Student: The target is a bacterial DUF7660 domain-containing protein: MNPTLFELVNKVADETTFLNFLDALRKDKLANEEWANETIELFLDAAVEWGTASTNGLPYYEKPDNPWRRCAQILYMGKVYE

The starting nanobody, numbered sequentially along its chain, is: QVQLVESGGGLVRTGGSLRLSCAASGSVSVLFILKWYRQAPGLQREWIATIDIFGGISYASSVEGRFTGSRENEETVYLYLNNLEPEDTAVYYCEVLLPRTKRSYWGQGTQVTVSS

Folding the sequences together gives this model.
Amino acid sequence: MNPTLFELVNKVADETTFLNFLDALRKDKLANEEWANETIELFLDAAVEWGTASTNGLPYYEKPDNPWRRCAQILYMGKVYE
Amino acid sequence: QVQLVESGGGLVRTGGSLRLSCAASGSVSVLFILKWYRQAPGLQREWIATIDIFGGISYASSVEGRFTGSRENEETVYLYLNNLEPEDTAVYYCEVLLPRTKRSYWGQGTQVTVSS
Repeated sequence: MNPTLFELVNKVADETTFLNFLDALRKDKLANEEWANETIELFLDAAVEWGTASTNGLPYYEKPDNPWRRCAQILYMGKVYE
Repeated sequence: QVQLVESGGGLVRTGGSLRLSCAASGSVSVLFILKWYRQAPGLQREWIATIDIFGGISYASSVEGRFTGSRENEETVYLYLNNLEPEDTAVYYCEVLLPRTKRSYWGQGTQVTVSS
């Protein structure tokens, strides 16, 4: 059973696990037409918007201390934030 | 066009357990901020639990310790109901909030009935 992007983003702790997540995100785009943000422009817009809004945390979101995990979360939101 | 479907309700005896699920469907199916509510006949809808996109969870005091939420992935969330009492009889609803559009969507509800 292959780990989901949700599982992988939660396991990011260093450069190696971040790159593994990034590679999984890339493969997911190649295989999946149902991204909320289908273009690189929409992806970057979503990532920036959520990343900026969540800089100090949010209700129902605790910002991790680990910067690799935080960066992975921002990229994940590039796919899903809507 | 997010559609939410609750399932897992039913009839159980006092002390029993059920697992409720909330699953999203449609062209975009992400349960960003998912909240569980319940509504007993004649009562106001009651918030039970909130599960964020990364799996963080908070509970109402009335159910803490007996109910456990979990997130399987961005499209599916569970609520485990343990040590059920007749007072837990209600229709259980999930609501998802999409924070960027500020839209929320509700499921149709799933009936939980606890017999004495």

All structures and binding outcomes here are computational predictions, not experimental measurements.

The first candidate changes G to I at position 26, in CDR1. How does it fare?

Tutor: It ranks about level with the start. G26 only grazes the target's E34, and isoleucine finds no lasting partner, so the position seems peripheral. The starting design remains the current lead.

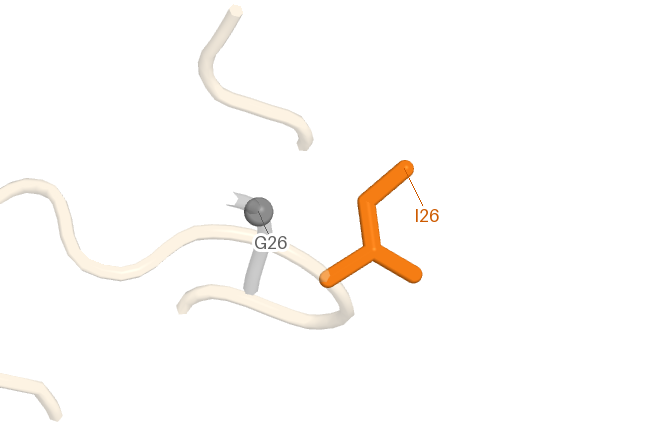
G to I at position 26, with no target residue near enough to draw; close-ups show old side chains in gray, new ones in orange and target residues in blue. In every panel, a dashed line is a polar contact in that particular model; the text follows the consensus of the predictions, so the two can differ.

Student: What about V to I at position 30, also in CDR1?

Tutor: That comes out ahead in the prediction and becomes the current lead. Both side chains rest against the target's V80, and the extra carbon may fill that hydrophobic contact better, although the binder's V28 loses touch with the target's A36.

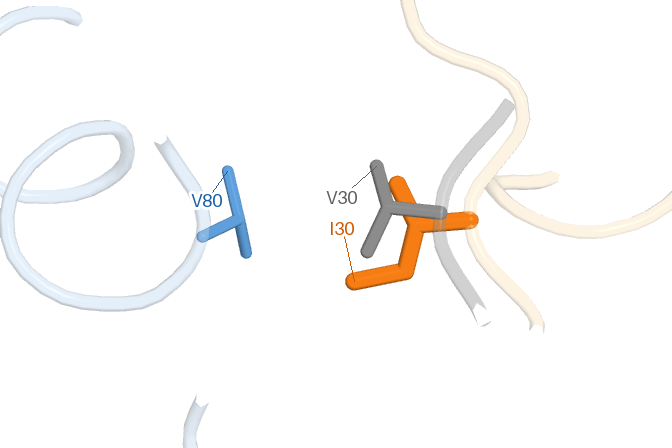
V to I at position 30, with target residue V80.

Student: And F to A at position 54, in CDR2?

Tutor: It ranks far lower. The phenylalanine nestles among the target's V9, W50, Y61, Q73, Y76 and M77. With alanine, the model cannot place the binder reliably, probably because a methyl group leaves this largely hydrophobic pocket empty.

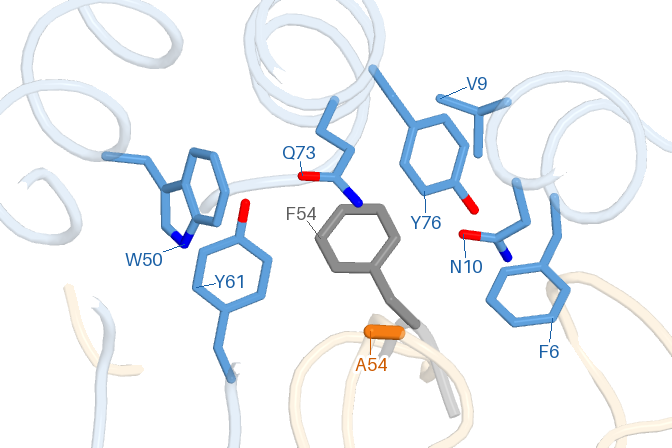
F to A at position 54, with target residues including W50, Y61 and Y76.

Student: What does R to L at position 100, in CDR3, do?

Tutor: The candidate falls behind in the prediction. Arginine forms salt bridges with the target's D45 and E49, lies against A46, Y81 and E82, and hydrogen-bonds to the backbone of those last two. Leucine has no charge to offer the acids, which may be why its binding pose is uncertain.

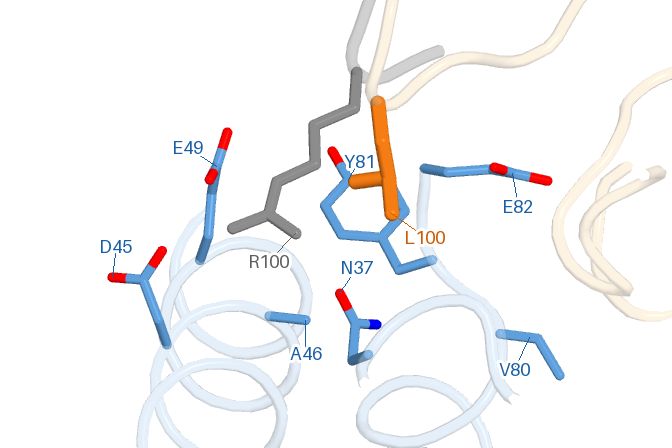
R to L at position 100, laid onto the earlier design's pose, with target residues including D45 and E49.

Student: Nearby, how about L to F at position 98?

Tutor: This ranks higher and is the new current lead, keeping I30. Leucine hardly reaches the target's E82, whereas phenylalanine settles against it. The broader surface plausibly outweighs the contact lost between the binder's P99 and the target's Y81.

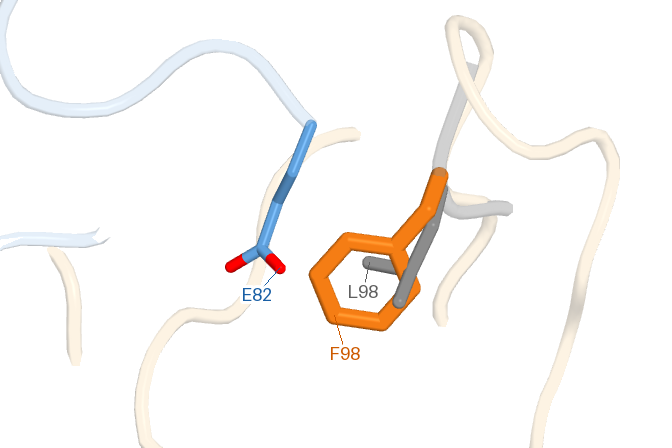
L to F at position 98, with target residue E82.

Student: What happens with F to I at position 54?

Tutor: The ranking is essentially unchanged, so F54 stays. Isoleucine gives up the target's V9 and Y76 but still meets W50, Y61, Q73 and M77, and keeps a backbone hydrogen bond to N10. The pocket apparently accepts a sizeable hydrophobic group without a ring.

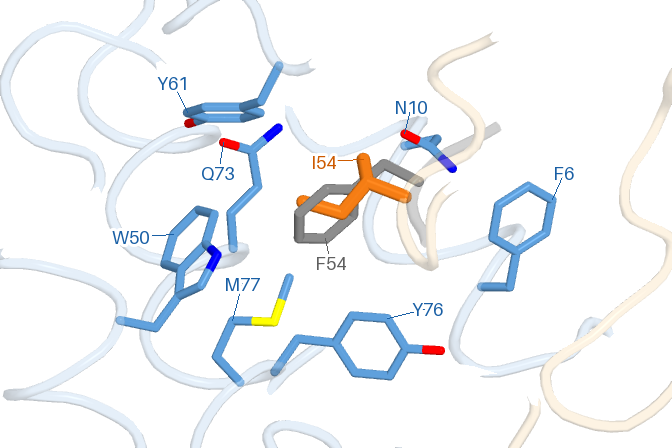
F to I at position 54, with target residues including W50, Y61 and M77.

Student: Next door, what about I to Y at position 53?

Tutor: It comes out behind in the prediction. Tyrosine touches the target's M77 just as isoleucine does, but CDR1 shifts: the binder's I30 and F32 leave V80, F32 also leaves M77, and L31 moves against Y76 and V80. The ring may crowd the neighbouring loop.

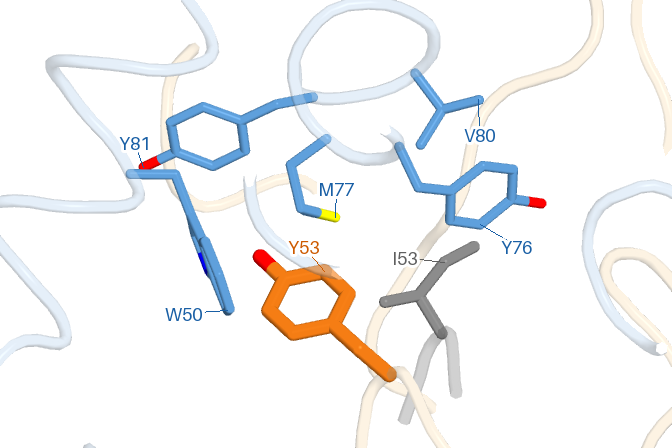
I to Y at position 53, with target residues including M77 and V80.

Student: How does R to K at position 100 compare?

Tutor: Lysine ranks lower. It preserves the salt bridges to the target's D45 and E49, but loses the contact with A46 and the hydrogen bonds that arginine makes in the current lead to N37 and the Y81 backbone. Charge alone seems insufficient, since arginine's flat guanidinium group can donate hydrogen bonds across a wider span.

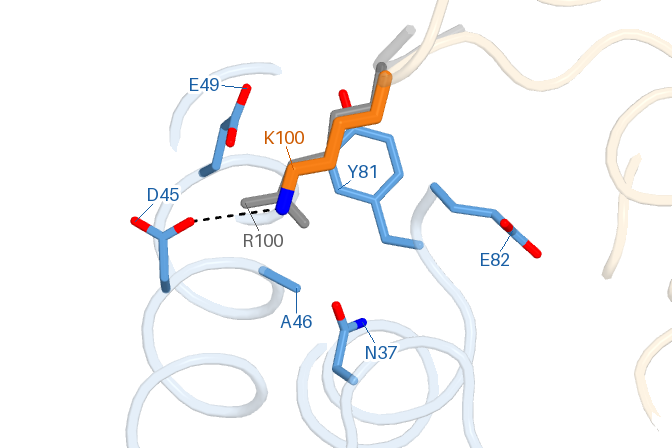
R to K at position 100, with target residues including N37, D45 and E49.

Student: And R to G at position 100?

Tutor: That lands far behind in the prediction, with no dependable pose. Glycine removes the whole side chain that engages the target's D45, E49 and their neighbours, and it may also loosen the loop.

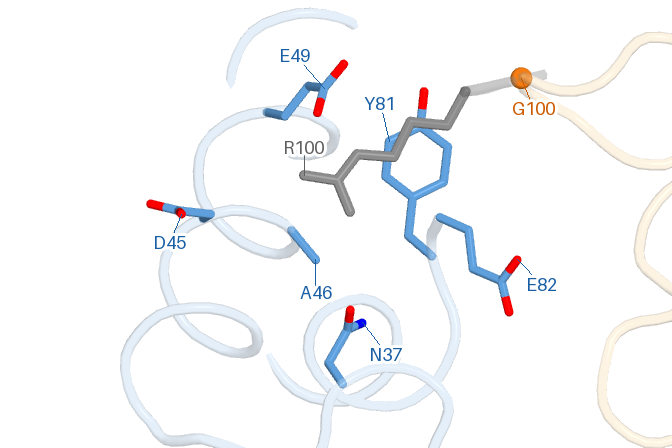
R to G at position 100, with target residues including D45, E49 and Y81.

Student: What comes of F to R at position 98?

Tutor: A lower rank. Arginine stays against the target's E82 and adds a salt bridge to it, but the hydrogen bonds from the binder's F54 to N10 and R100 to N37 disappear. The new charge pair evidently does not make up for what is lost.

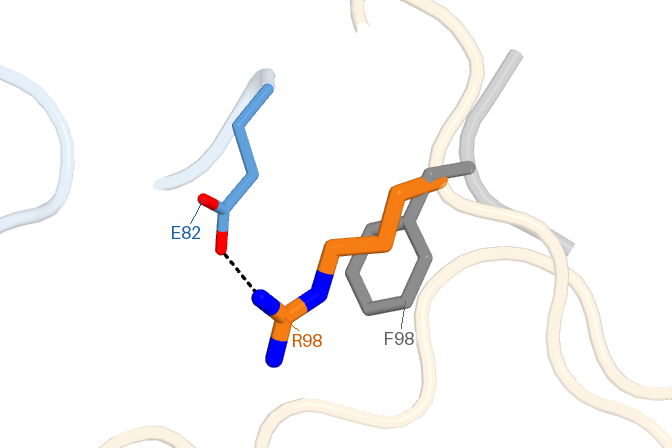
F to R at position 98, with target residue E82.

Student: How about F to K at position 98?

Tutor: It too comes out behind in the prediction. Lysine pairs with the target's E82, and the binder's R100 again loses N37. Charged groups pay to shed water, so a broad nonpolar face may serve better here. F98 stays.

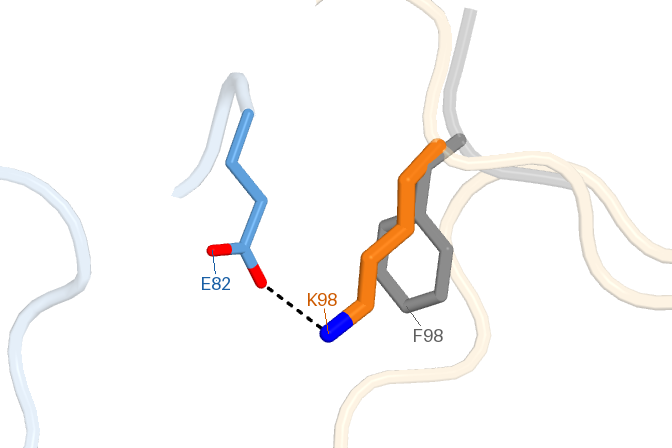
F to K at position 98, with target residue E82.

Student: Back in CDR1, what about F to L at position 32?

Tutor: This candidate ranks higher and takes over as the current lead, carrying I30 and F98. Leucine keeps the target's M77 and Y81 while letting go of V80. The binder's S58, N73 and P99 gain contacts with the target's Y60, F6 and Y81 respectively, although F54 loses its bond to N10. Perhaps the smaller side chain lets the whole binder seat better.

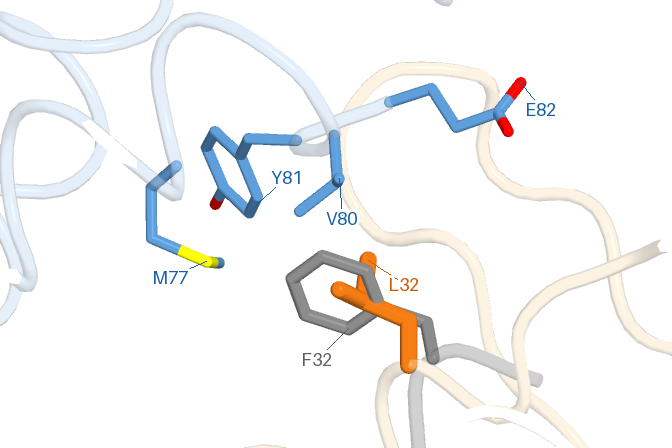
F to L at position 32, with target residues M77, V80, Y81 and E82.

Student: What does I to W at position 53 give?

Tutor: A much lower rank. In the current lead, isoleucine sits against the target's F6 and Y76, whereas tryptophan meets W50, L58 and M77. The binder's L32 comes away from M77 and Y81, and D52 from Y60. As with tyrosine, the bulk seems to displace useful neighbours.

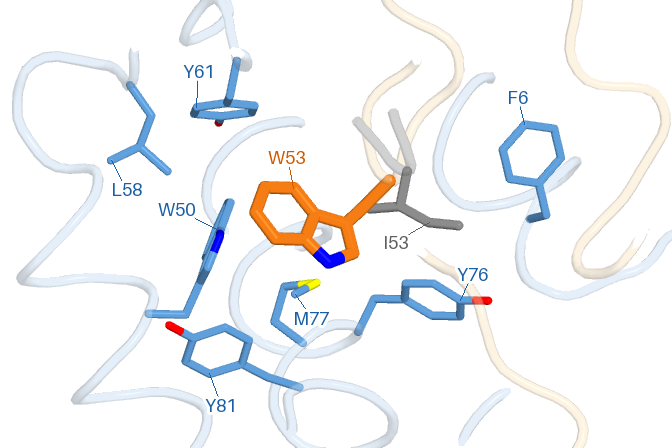
I to W at position 53, with target residues including F6, W50, L58 and M77.

Student: And L to P at position 32?

Tutor: Proline comes out far behind in the prediction. Leucine's contacts with the target's M77 and Y81 vanish, with nothing steady in their place. Proline is short and constrains the backbone, so it may both fail to reach them and distort CDR1.

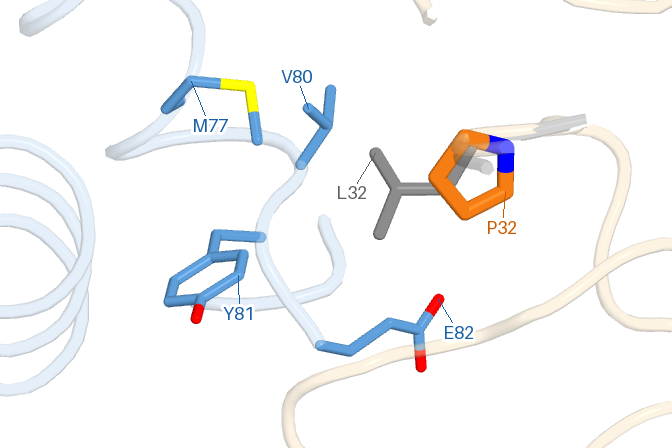
L to P at position 32, with target residues including M77 and Y81.

Student: How does T to D at position 101, in CDR3, do?

Tutor: It roughly ties with the current lead, which keeps T101. Both side chains touch the target's E82, and aspartate brings a like charge close to it. The contacts do not explain why that costs nothing apparent.

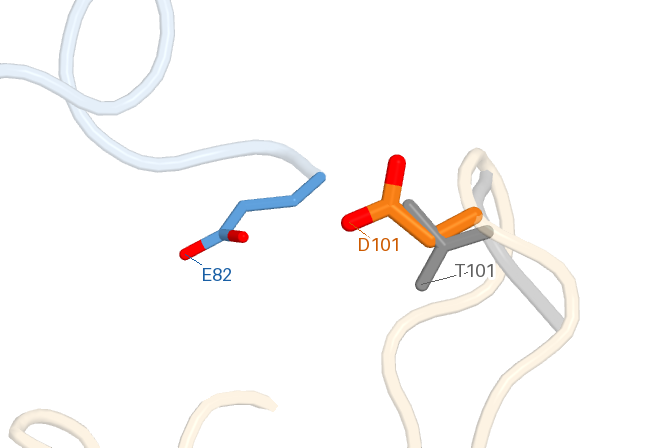
T to D at position 101, with target residue E82.

Student: What about F to E at position 54?

Tutor: It ranks far lower, and the model finds no trustworthy pose. The ring's contacts around the target's W50, Y76 and M77 suit a hydrophobic group, and burying a carboxylate there would probably be costly.

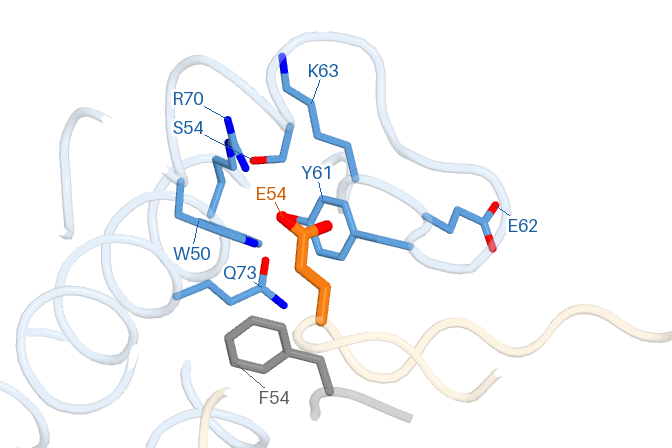
F to E at position 54, laid onto the earlier design's pose, with target residues including W50, Y61 and Q73.

Student: With L32 now present, how does F to K at position 98 fare?

Tutor: It again falls behind in the prediction. Lysine forms its salt bridge with the target's E82, but the binder's T101 loses E82 and S58 loses Y60. The preference for phenylalanine holds in both backgrounds.

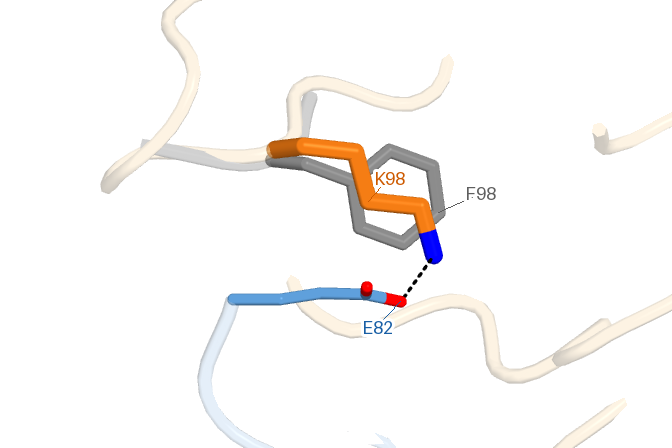
F to K at position 98 in the L32 background, with target residue E82.

Student: And D to E at position 52, in CDR2?

Tutor: Glutamate ranks lower. Either acid lies against the target's Y60 and Y61, but with the longer one, the binder's I33, I53 and N73 lose Y60, Y76 and F6 respectively. The extra methylene may nudge the surfaces apart.

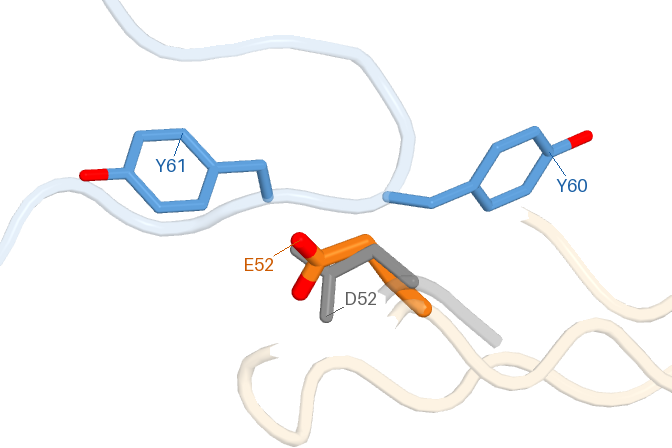
D to E at position 52, with target residues Y60 and Y61.

Student: Which design is best overall?

Tutor: The one combining V to I at position 30, F to L at position 32 and L to F at position 98. It ranks far higher than the start, with a confidently predicted interface: QVQLVESGGGLVRTGGSLRLSCAASGSVSILLILKWYRQAPGLQREWIATIDIFGGISYASSVEGRFTGSRENEETVYLYLNNLEPEDTAVYYCEVLFPRTKRSYWGQGTQVTVSS

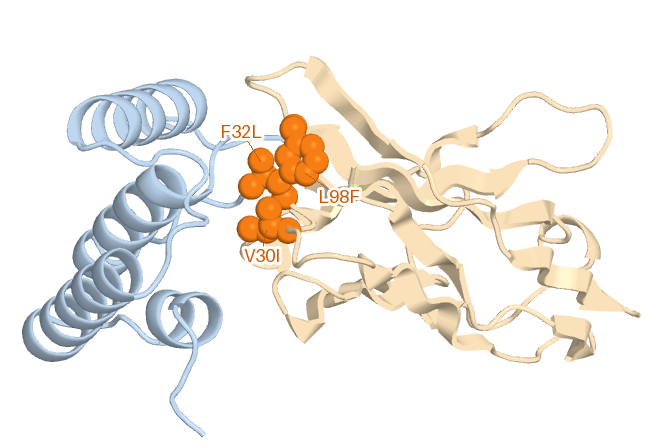
The whole final complex, with the target in pale blue, the binder in pale orange and side chains that differ from the start as orange spheres.

Student: So what does this target want from a binder?

Tutor: The predictions favor two main anchors. Binder position 54 needs a substantial hydrophobic side chain, phenylalanine or isoleucine, for the pocket around the target's W50, Y61 and M77. Position 100 does best with arginine, which combines salt bridges to the target's D45 and E49 with surrounding hydrogen bonds.

Around those anchors, they favor isoleucine at 30 against the target's V80, leucine at 32 against M77 and Y81, phenylalanine at 98 against E82, and the binder's existing D52 and I53. Positions 26 and 101 tolerate the edits tried.

They argue against alanine or glutamate at 54, lysine, leucine or glycine at 100, large aromatics at 53, proline at 32, a longer acid at 52, and a positive charge at 98, even though it forms a salt bridge.